# Reading the interface between a minibinder and a helix-turn-helix protein

The target is a helix-turn-helix protein from Eubacteriales, and the sequence shown may be a single domain of it.

Target sequence: MQHRTGKWNERIRILRKQSKYSQKEVAGLLKISQRTYSDYETGRLRIPLERLILLARHYDCCMDYISGAGNVHKSFPQF

Starting binder, 94 residues: SAETDRIFEEKMAMLLAAAPELERLAKEYIERFKDEGARIFFELFFELLDNFLEEGKKYKGFSEKEKETYVKNLKLVLEFVRELIQKLKAALAQ

In silico complex, binder last:
């Protein structure tokens, strides 16, 4: 069944790995413990939407800055 | 408070109107550019947004503290949704 309701915790992990951050680094960015962040990725805790928004802003900003990008086909989301 | 309730009504109406537009634009962007990262992000984002909106249906029963927290988050969500819409429109316009 092809719903958008796949396992949300696995998507969080994929986004982090695509951005090349460790769990420790992401926890630091969110100002939470690494254990709390790990719980988001294992599904023990549901990430609040406002924290997903913070991740999206950090991932886009860091990716643009680090890559030196002006690339036409940058990965979305980029803020 | 009456101020908090007024802000909730205004911003929720704006978010409910914007969410379908965002979803349409996101699907068009993902299909045109075949952007797997965007697909993964938006699938997660809309699942969490649906949960956020469902929680908002209980607003009238919230304590004042809960109302203020929800409205604070509602402002952040709406701002981000509006930014996403602008960026998607720009990308699709080339």
């Amino acid at each position: 069944m092809q719903h958008r309701t796949g396992k949300w915790n696995e998507r969080i992990r994929i986004l982090r790995k695509q951005s090349k951050y460790s769990q420790k680094e992401v926890a630091g960015l969110l100002k939470i413990s690494q254990r709390t962040y790990s719980d988001y990725e294992t599904g023990r805790l549901r990430i609040p939407l406002e924290r997903l928004i913070l991740l999206a802003r950090h991932y886009d900003c860091c990716m643009d800055y680090i890559s030196g990008a002006g690339n036409v086909h940058k990965s979305f989301p980029q803020f | 408070s009456a101020e908090t309730d007024r802000i909730f009504e205004e911003k929720m109406a704006m978010l409910l109107a914007a969410a379908p537009e965002l979803e349409r634009l996101a699907k068009e962007y993902i299909e045109r550019f075949k952007d797997e990262g965007a697909r993964i992000f938006f699938e997660l984002f809309f699942e969490l947004l649906d949960n956020f909106l469902e929680e908002g249906k209980k607003y009238k029963g919230f304590s004042e503290k809960e109302k203020e927290t929800y409205v604070k988050n509602l402002k952040l969500v709406l701002e981000f949704v509006r930014e996403l819409i602008q960026k998607l429109k720009a990308a699709l316009a080339q």

The site is mostly helical. The target's Trp8, Ile12, Leu15, Leu49, Leu52, Ile53 and Ala56 form a nonpolar surface, joined by Phe76 and Phe79 from a loop and accompanied by charged residues such as Arg11, Arg46, Glu50, Arg57 and Asp60. The starting binder meets the target with its second and third helices.

All structures and binding effects described here come from computation, not from experiment. Each variant is made from the current lead, the best design up to that point, and compared with it. Every swap is in the binder.

## 1. Glu23→Leu and Glu47→Asp

The pair Glu23→Leu and Glu47→Asp is predicted to be tolerated, with no real gain. Position 23, in helix 1, has no stable contact with the target either way. In helix 2, Glu47 lies against the target's Trp8, while the shorter aspartate instead forms a salt bridge with the target's Arg46. This may be an even trade, and the starting design remains the current lead.

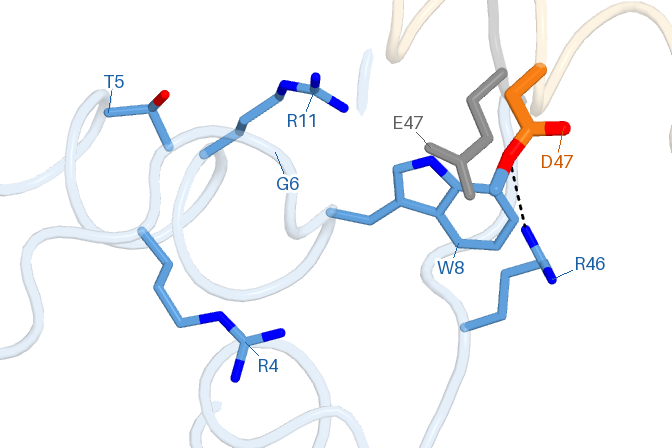
Glu47→Asp near the target's Trp8, Arg11 and Arg46, with the old side chain gray, the new one orange and target residues blue. Dashes in these pictures mark polar contacts in a single prediction; the discussion ignores those that don't recur across predictions.

## 2. Tyr29→Glu and Asp50→Trp

Making Tyr29→Glu with Asp50→Trp is predicted to be neutral. Neither position 29 in helix 1 nor position 50 in helix 2 engages the target consistently, before or after, which probably explains why such large chemical changes matter so little. Neither is kept.

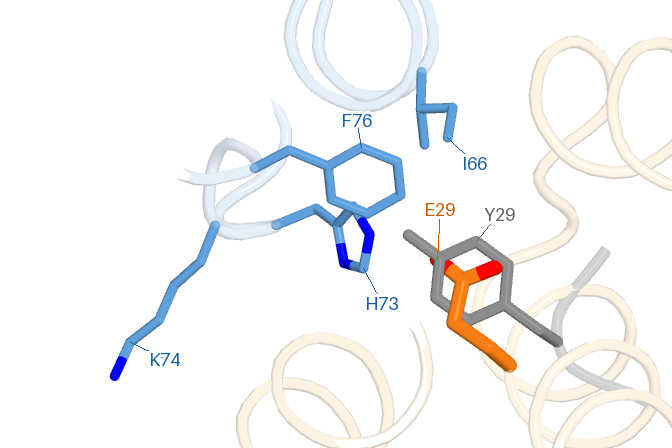
Tyr29→Glu, shown with the target's Ile66, His73, Lys74 and Phe76.

## 3. Gly61→Lys and Phe62→Met

This variant combines Gly61→Lys with Phe62→Met and is predicted to be tolerated. The positions lie at the end of helix 2 and in the following loop, away from the target. The current lead stands.

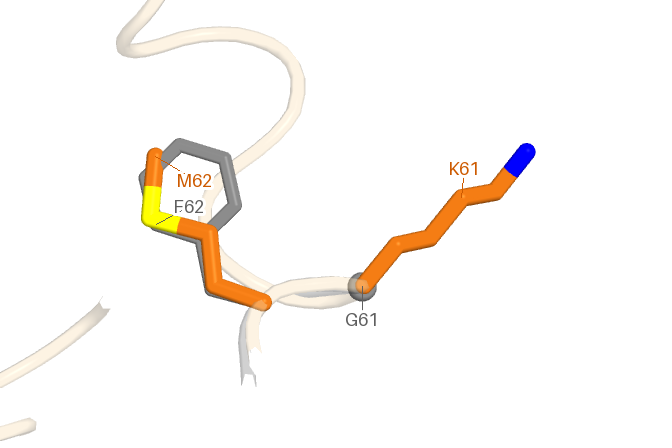
Gly61→Lys and Phe62→Met, with the old binder overlaid on the new pose and no target residue near enough to draw.

## 4. Glu47→Gln and Phe80→Gln

Together, Glu47→Gln and Phe80→Gln are predicted to be damaging. Gln47 rests against the target's Trp8, as the glutamate does. In helix 3, Phe80 covers the target's Ile53, Ala56 and Arg57; glutamine keeps Ile53 and hydrogen-bonds to Arg57 but gives up Ala56. The binder's Leu76 also gains contact with the target's Glu50. Losing the broad aromatic surface is a plausible cause, although the swaps are not tested separately. Both are dropped.

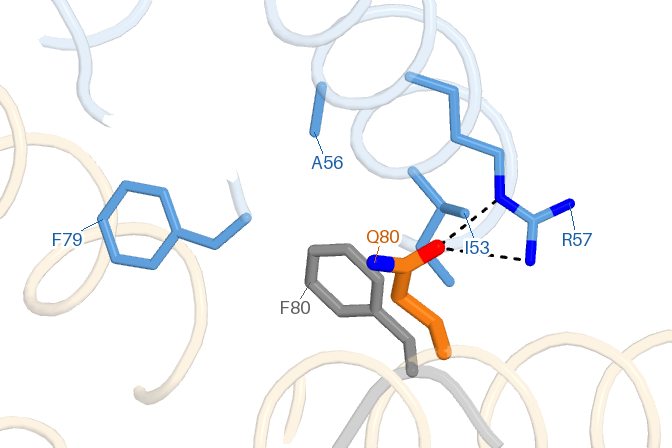
Phe80→Gln beside the target's Ile53, Ala56, Arg57 and Phe79.

## 5. Leu44→Val and Asn51→Gln

Little changes with Leu44→Val and Asn51→Gln, a helix 2 pair predicted to be tolerated. Leu44 touches the target's Trp8, Ile12 and Leu52, whereas the smaller valine touches its Arg11 and Leu52. Asn51 only grazes the target's Arg46, and the longer glutamine reaches it with a hydrogen bond. Gains and losses may cancel, and neither swap is adopted.

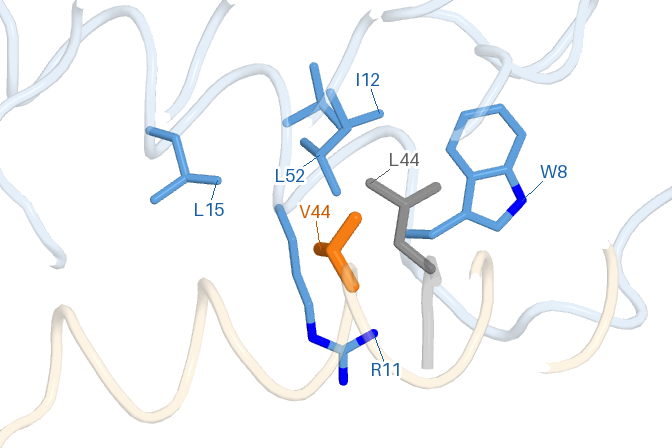
Leu44→Val among the target's Trp8, Arg11, Ile12, Leu15 and Leu52.

## 6. Phe80→Asp and Leu84→Phe

The combination of Phe80→Asp and Leu84→Phe is predicted to be severely damaging and is discarded. In the current lead, Phe80 sits on the target's Ile53, Ala56 and Arg57, while Leu84, a turn further along helix 3, has no lasting contact. The variant cannot be placed reliably on the target, so its contacts are unknown. A short, charged aspartate would plausibly suit this largely nonpolar patch poorly, but the added bulk at 84 may contribute.

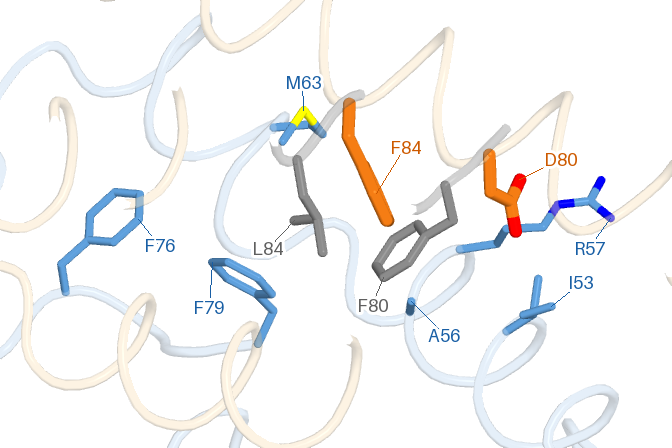
Phe80→Asp and Leu84→Phe with the target's Ile53, Ala56, Arg57, Met63, Phe76 and Phe79.

## 7. Arg32→Lys and Asn51→Glu

Arg32→Lys plus Asn51→Glu is predicted to be neutral. Position 32, in helix 1, stays out of the interface. Glu51 turns a faint contact with the target's Arg46 into a salt bridge. As in variants 1 and 5, a new polar link to that arginine comes without a net gain, perhaps because water competes well for these groups. The current lead is unchanged.

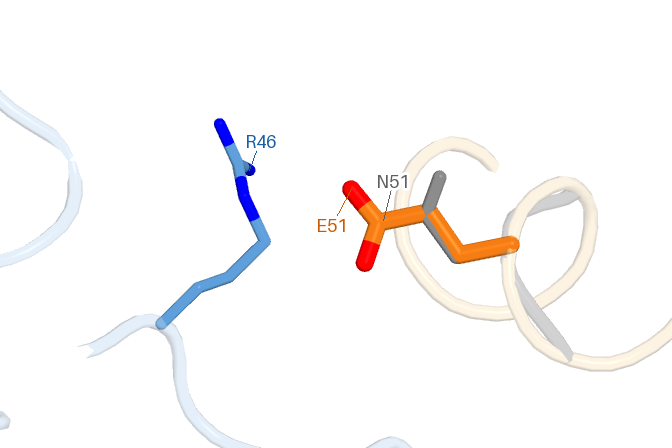
Asn51→Glu and the target's Arg46, with the old binder superimposed on the new pose.

## 8. Leu48→Val and Lys87→Arg

Together, Leu48→Val and Lys87→Arg are predicted to be advantageous. In helix 2, valine keeps leucine's contacts with the target's Ile47, Leu49 and Leu52 but releases its Arg46, and the binder shifts position. In helix 3, Lys87 touches only the target's Phe79; arginine also reaches its Phe76 and forms a salt bridge with its Asp60.

The smaller valine may allow a better seating, while arginine's flat, charged end suits both aromatic rings and carboxylates. This variant cannot divide the credit, and both swaps enter the current lead.

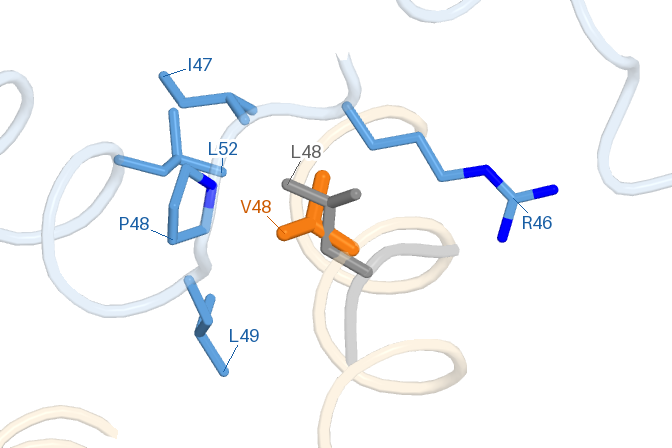
Leu48→Val facing the target's Arg46, Ile47, Pro48, Leu49 and Leu52.

## 9. Asp35→Tyr and Val48→Leu

This variant makes Asp35→Tyr and Val48→Leu, and it is predicted to be damaging. At loop position 35, tyrosine brushes the target's Ser67, where aspartate has no regular partner. Leu48 again reaches the target's Arg46, the pose moves, and the binder's Phe41 and Phe45 gain contact with the target's Leu52. Since Arg87 is still present, the result hints that valine matters in itself, though Tyr35 could share the blame. Neither swap is retained.

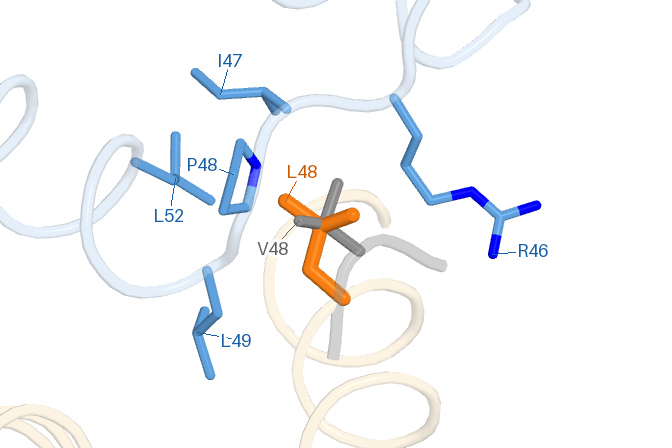
Val48→Leu alongside the target's Arg46, Ile47, Pro48, Leu49 and Leu52.

## 10. Phe46→Met

On its own, Phe46→Met is predicted to be damaging. Neither side chain at this helix 2 position holds a contact with the target, so direct contacts do not explain the result. The binder's Phe41 does lose the target's Leu15, suggesting that Phe46 may support the interface from within the binder. Phenylalanine stays.

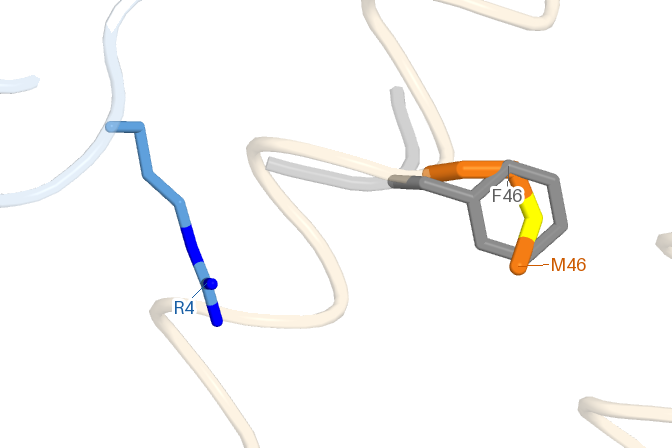
Phe46→Met, shown with the target's Arg4.

## 11. Phe41→Met

The single swap Phe41→Met is predicted to be strongly damaging. Phe41, in helix 2, lies against the target's Leu15 and Ala56; methionine keeps these and adds its Phe76 and Phe79. However, the binder shifts, its Ile40 leaving the target's Ile14 and its Phe80 leaving the target's Ala56. A rigid ring may set the docking geometry in a way that a flexible chain cannot, even one with more neighbours. The swap is rejected.

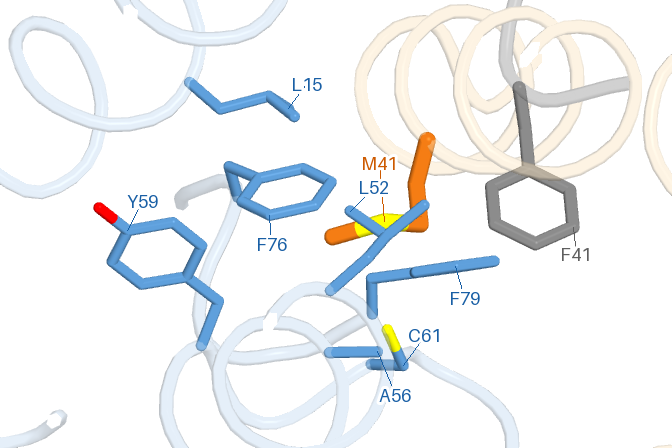
Phe41→Met amid the target's Leu15, Leu52, Ala56, Phe76 and Phe79.

## 12. Gly37→Arg and Val77→Ala

Pairing Gly37→Arg with Val77→Ala is predicted to be advantageous. Gly37, early in helix 2, hardly reaches the target's Leu15. Arginine lies along the target's Leu15, Gln18 and Phe76, and hydrogen-bonds to Gln18, Ser19 and the backbone of Leu15. In helix 3, alanine only skims the target's Leu49 and Ile53, which valine contacts fully. The binder's Ile40 also loses the target's Ile14, and the Leu49 residues of the two chains separate.

The arginine's new network seems the likelier source of the gain, but neither swap is isolated. Both are carried forward.

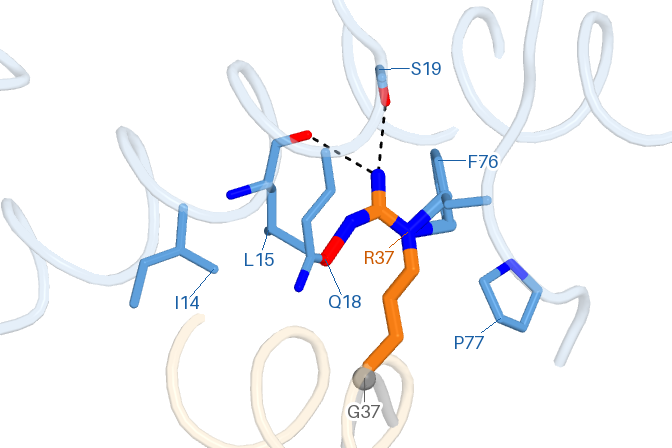
Gly37→Arg near the target's Leu15, Gln18, Ser19 and Phe76.

## 13. Glu47→Ser

The single swap Glu47→Ser is predicted to be advantageous. In the current lead, Glu47 forms a salt bridge with the target's Arg11. Serine gives this up to nestle against the target's Trp8 and hydrogen-bond to it. Glutamate and glutamine touch Trp8 in earlier designs without that bond, and aspartate turns to the target's Arg46, so a small hydroxyl group seems particularly well matched to the tryptophan. Ser47 joins the current lead.

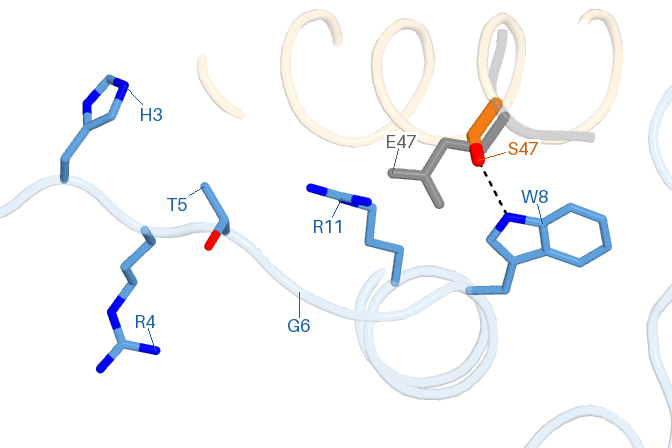
Glu47→Ser with the target's Arg4, Thr5, Gly6, Trp8 and Arg11.

## 14. Leu76→Phe

Leu76→Phe is predicted to be tolerated, without improvement. In helix 3, leucine lightly touches the target's Glu50 and Ile53, while the larger ring presses against both and reaches its Leu54. Meanwhile the binder's Asn73 loses its hydrogen bond to the target's Glu50, which may offset the added packing. Leucine is retained.

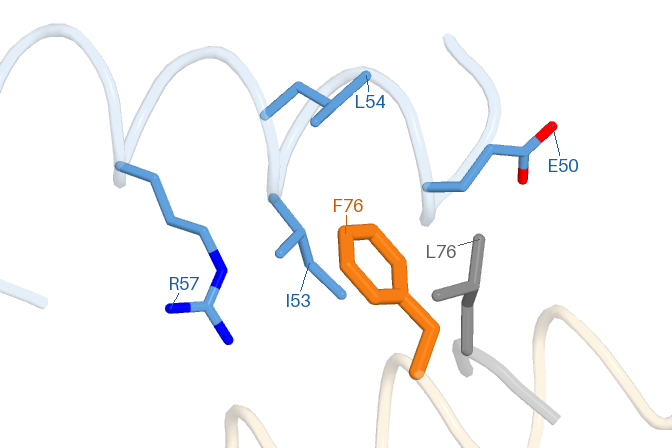
Leu76→Phe beside the target's Glu50, Ile53, Leu54 and Arg57.

## 15. Lys89→Arg

For Lys89→Arg, the predicted effect is neutral. The swap preserves the charge at a helix 3 position where neither residue engages the target, and the current lead stays as it is.

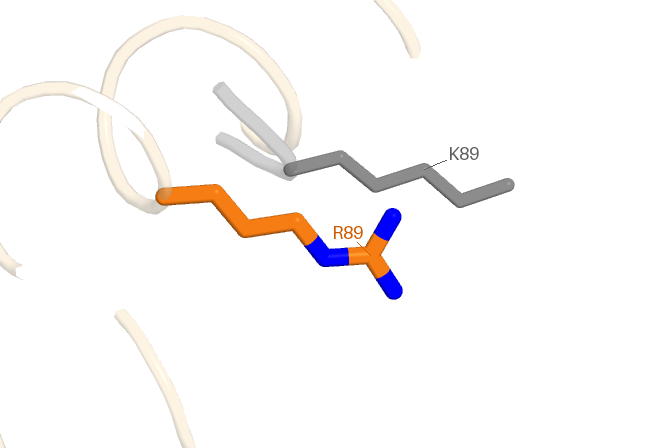
Lys89→Arg, with no target residue close enough to show.

## 16. Val48→Leu

Made alone, Val48→Leu is predicted to be severely damaging. Valine now contacts the target's Trp8, Leu49 and Leu52; leucine exchanges Trp8 for the target's Arg46 and Ile47. The binder's Ser47 and Asn51 also lose Trp8, serine's hydrogen bond included, although its Phe41 gains the target's Leu52.

This isolates the preference suggested by variants 8 and 9. Leucine's extra length probably seats helix 2 less well, and may cost more here because it also disrupts the contacts around the tryptophan. Valine stays.

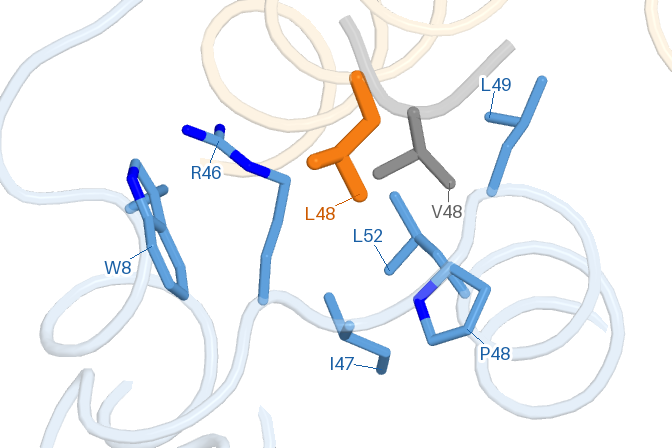
Val48→Leu among the target's Trp8, Arg46, Ile47, Leu49 and Leu52.

## 17. Tyr29→Gly and Ala77→Met

The variant carrying Tyr29→Gly and Ala77→Met is predicted to be highly damaging. Unlike in the starting design, Tyr29 now rests on the target's Phe79, and glycine removes that contact. Ala77 grazes the target's Leu49 and Ile53, methionine only Ile53. The pose changes: the binder's Phe41 gains the target's Met63, but its Arg37 loses hydrogen bonds to the target's Gln18 and Leu15 backbone, and its Ile40 leaves the target's Arg11.

Glycine may also weaken helix 1, or methionine may be too bulky for this seating. The causes cannot be separated, and both swaps are dropped.

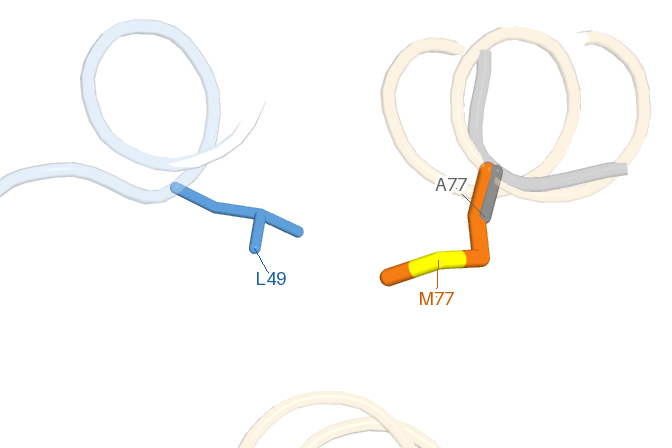
Ala77→Met and the target's Leu49, with the old binder overlaid on the new pose.

## The final design and what the target wants

The best design overall is variant 13, which carries Gly37→Arg, Glu47→Ser, Leu48→Val, Val77→Ala and Lys87→Arg. It is predicted to be far better than the starting binder, and its interface is modelled with confidence.

Final sequence: SAETDRIFEEKMAMLLAAAPELERLAKEYIERFKDERARIFFELFFSVLDNFLEEGKKYKGFSEKEKETYVKNLKLALEFVRELIQRLKAALAQ

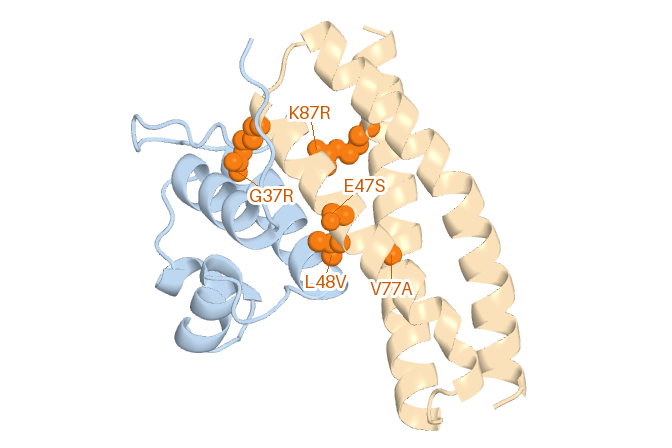
The whole final complex, with the target pale blue, the binder pale orange and side chains that differ from the start as orange spheres.

The predictions favor a nonpolar centre on the binder's helices 2 and 3. Phe41 meets the target's Leu15, Ala56 and Phe76, and Phe80 covers its Ile53, Ala56 and Arg57. The binder's Leu44, Phe45, Val48 and Phe52 together span the target's Trp8, Leu49 and Leu52. Near that tryptophan, small side chains are favored: valine at 48 and a hydrogen-bonding serine at 47.

Around this centre, the favored design uses long polar side chains. Arg37 hydrogen-bonds to the target's Gln18, Ser19 and Leu15 backbone, while Glu43, Glu83 and Arg87 pair with the target's Arg11, Arg57 and Asp60, respectively. Both binder arginines arrive with a second swap, so their individual value remains an inference. The binder's Tyr29, Phe42, Leu84, Arg87 and Leu88 gather around the target's Phe79.

The predictions argue against leucine at binder position 48 and methionine at 41 or 46. Paired swaps also caution against a polar residue at 80, and against glycine at 29 combined with methionine at 77. Added contacts are worth judging by what they displace elsewhere in the modelled interface.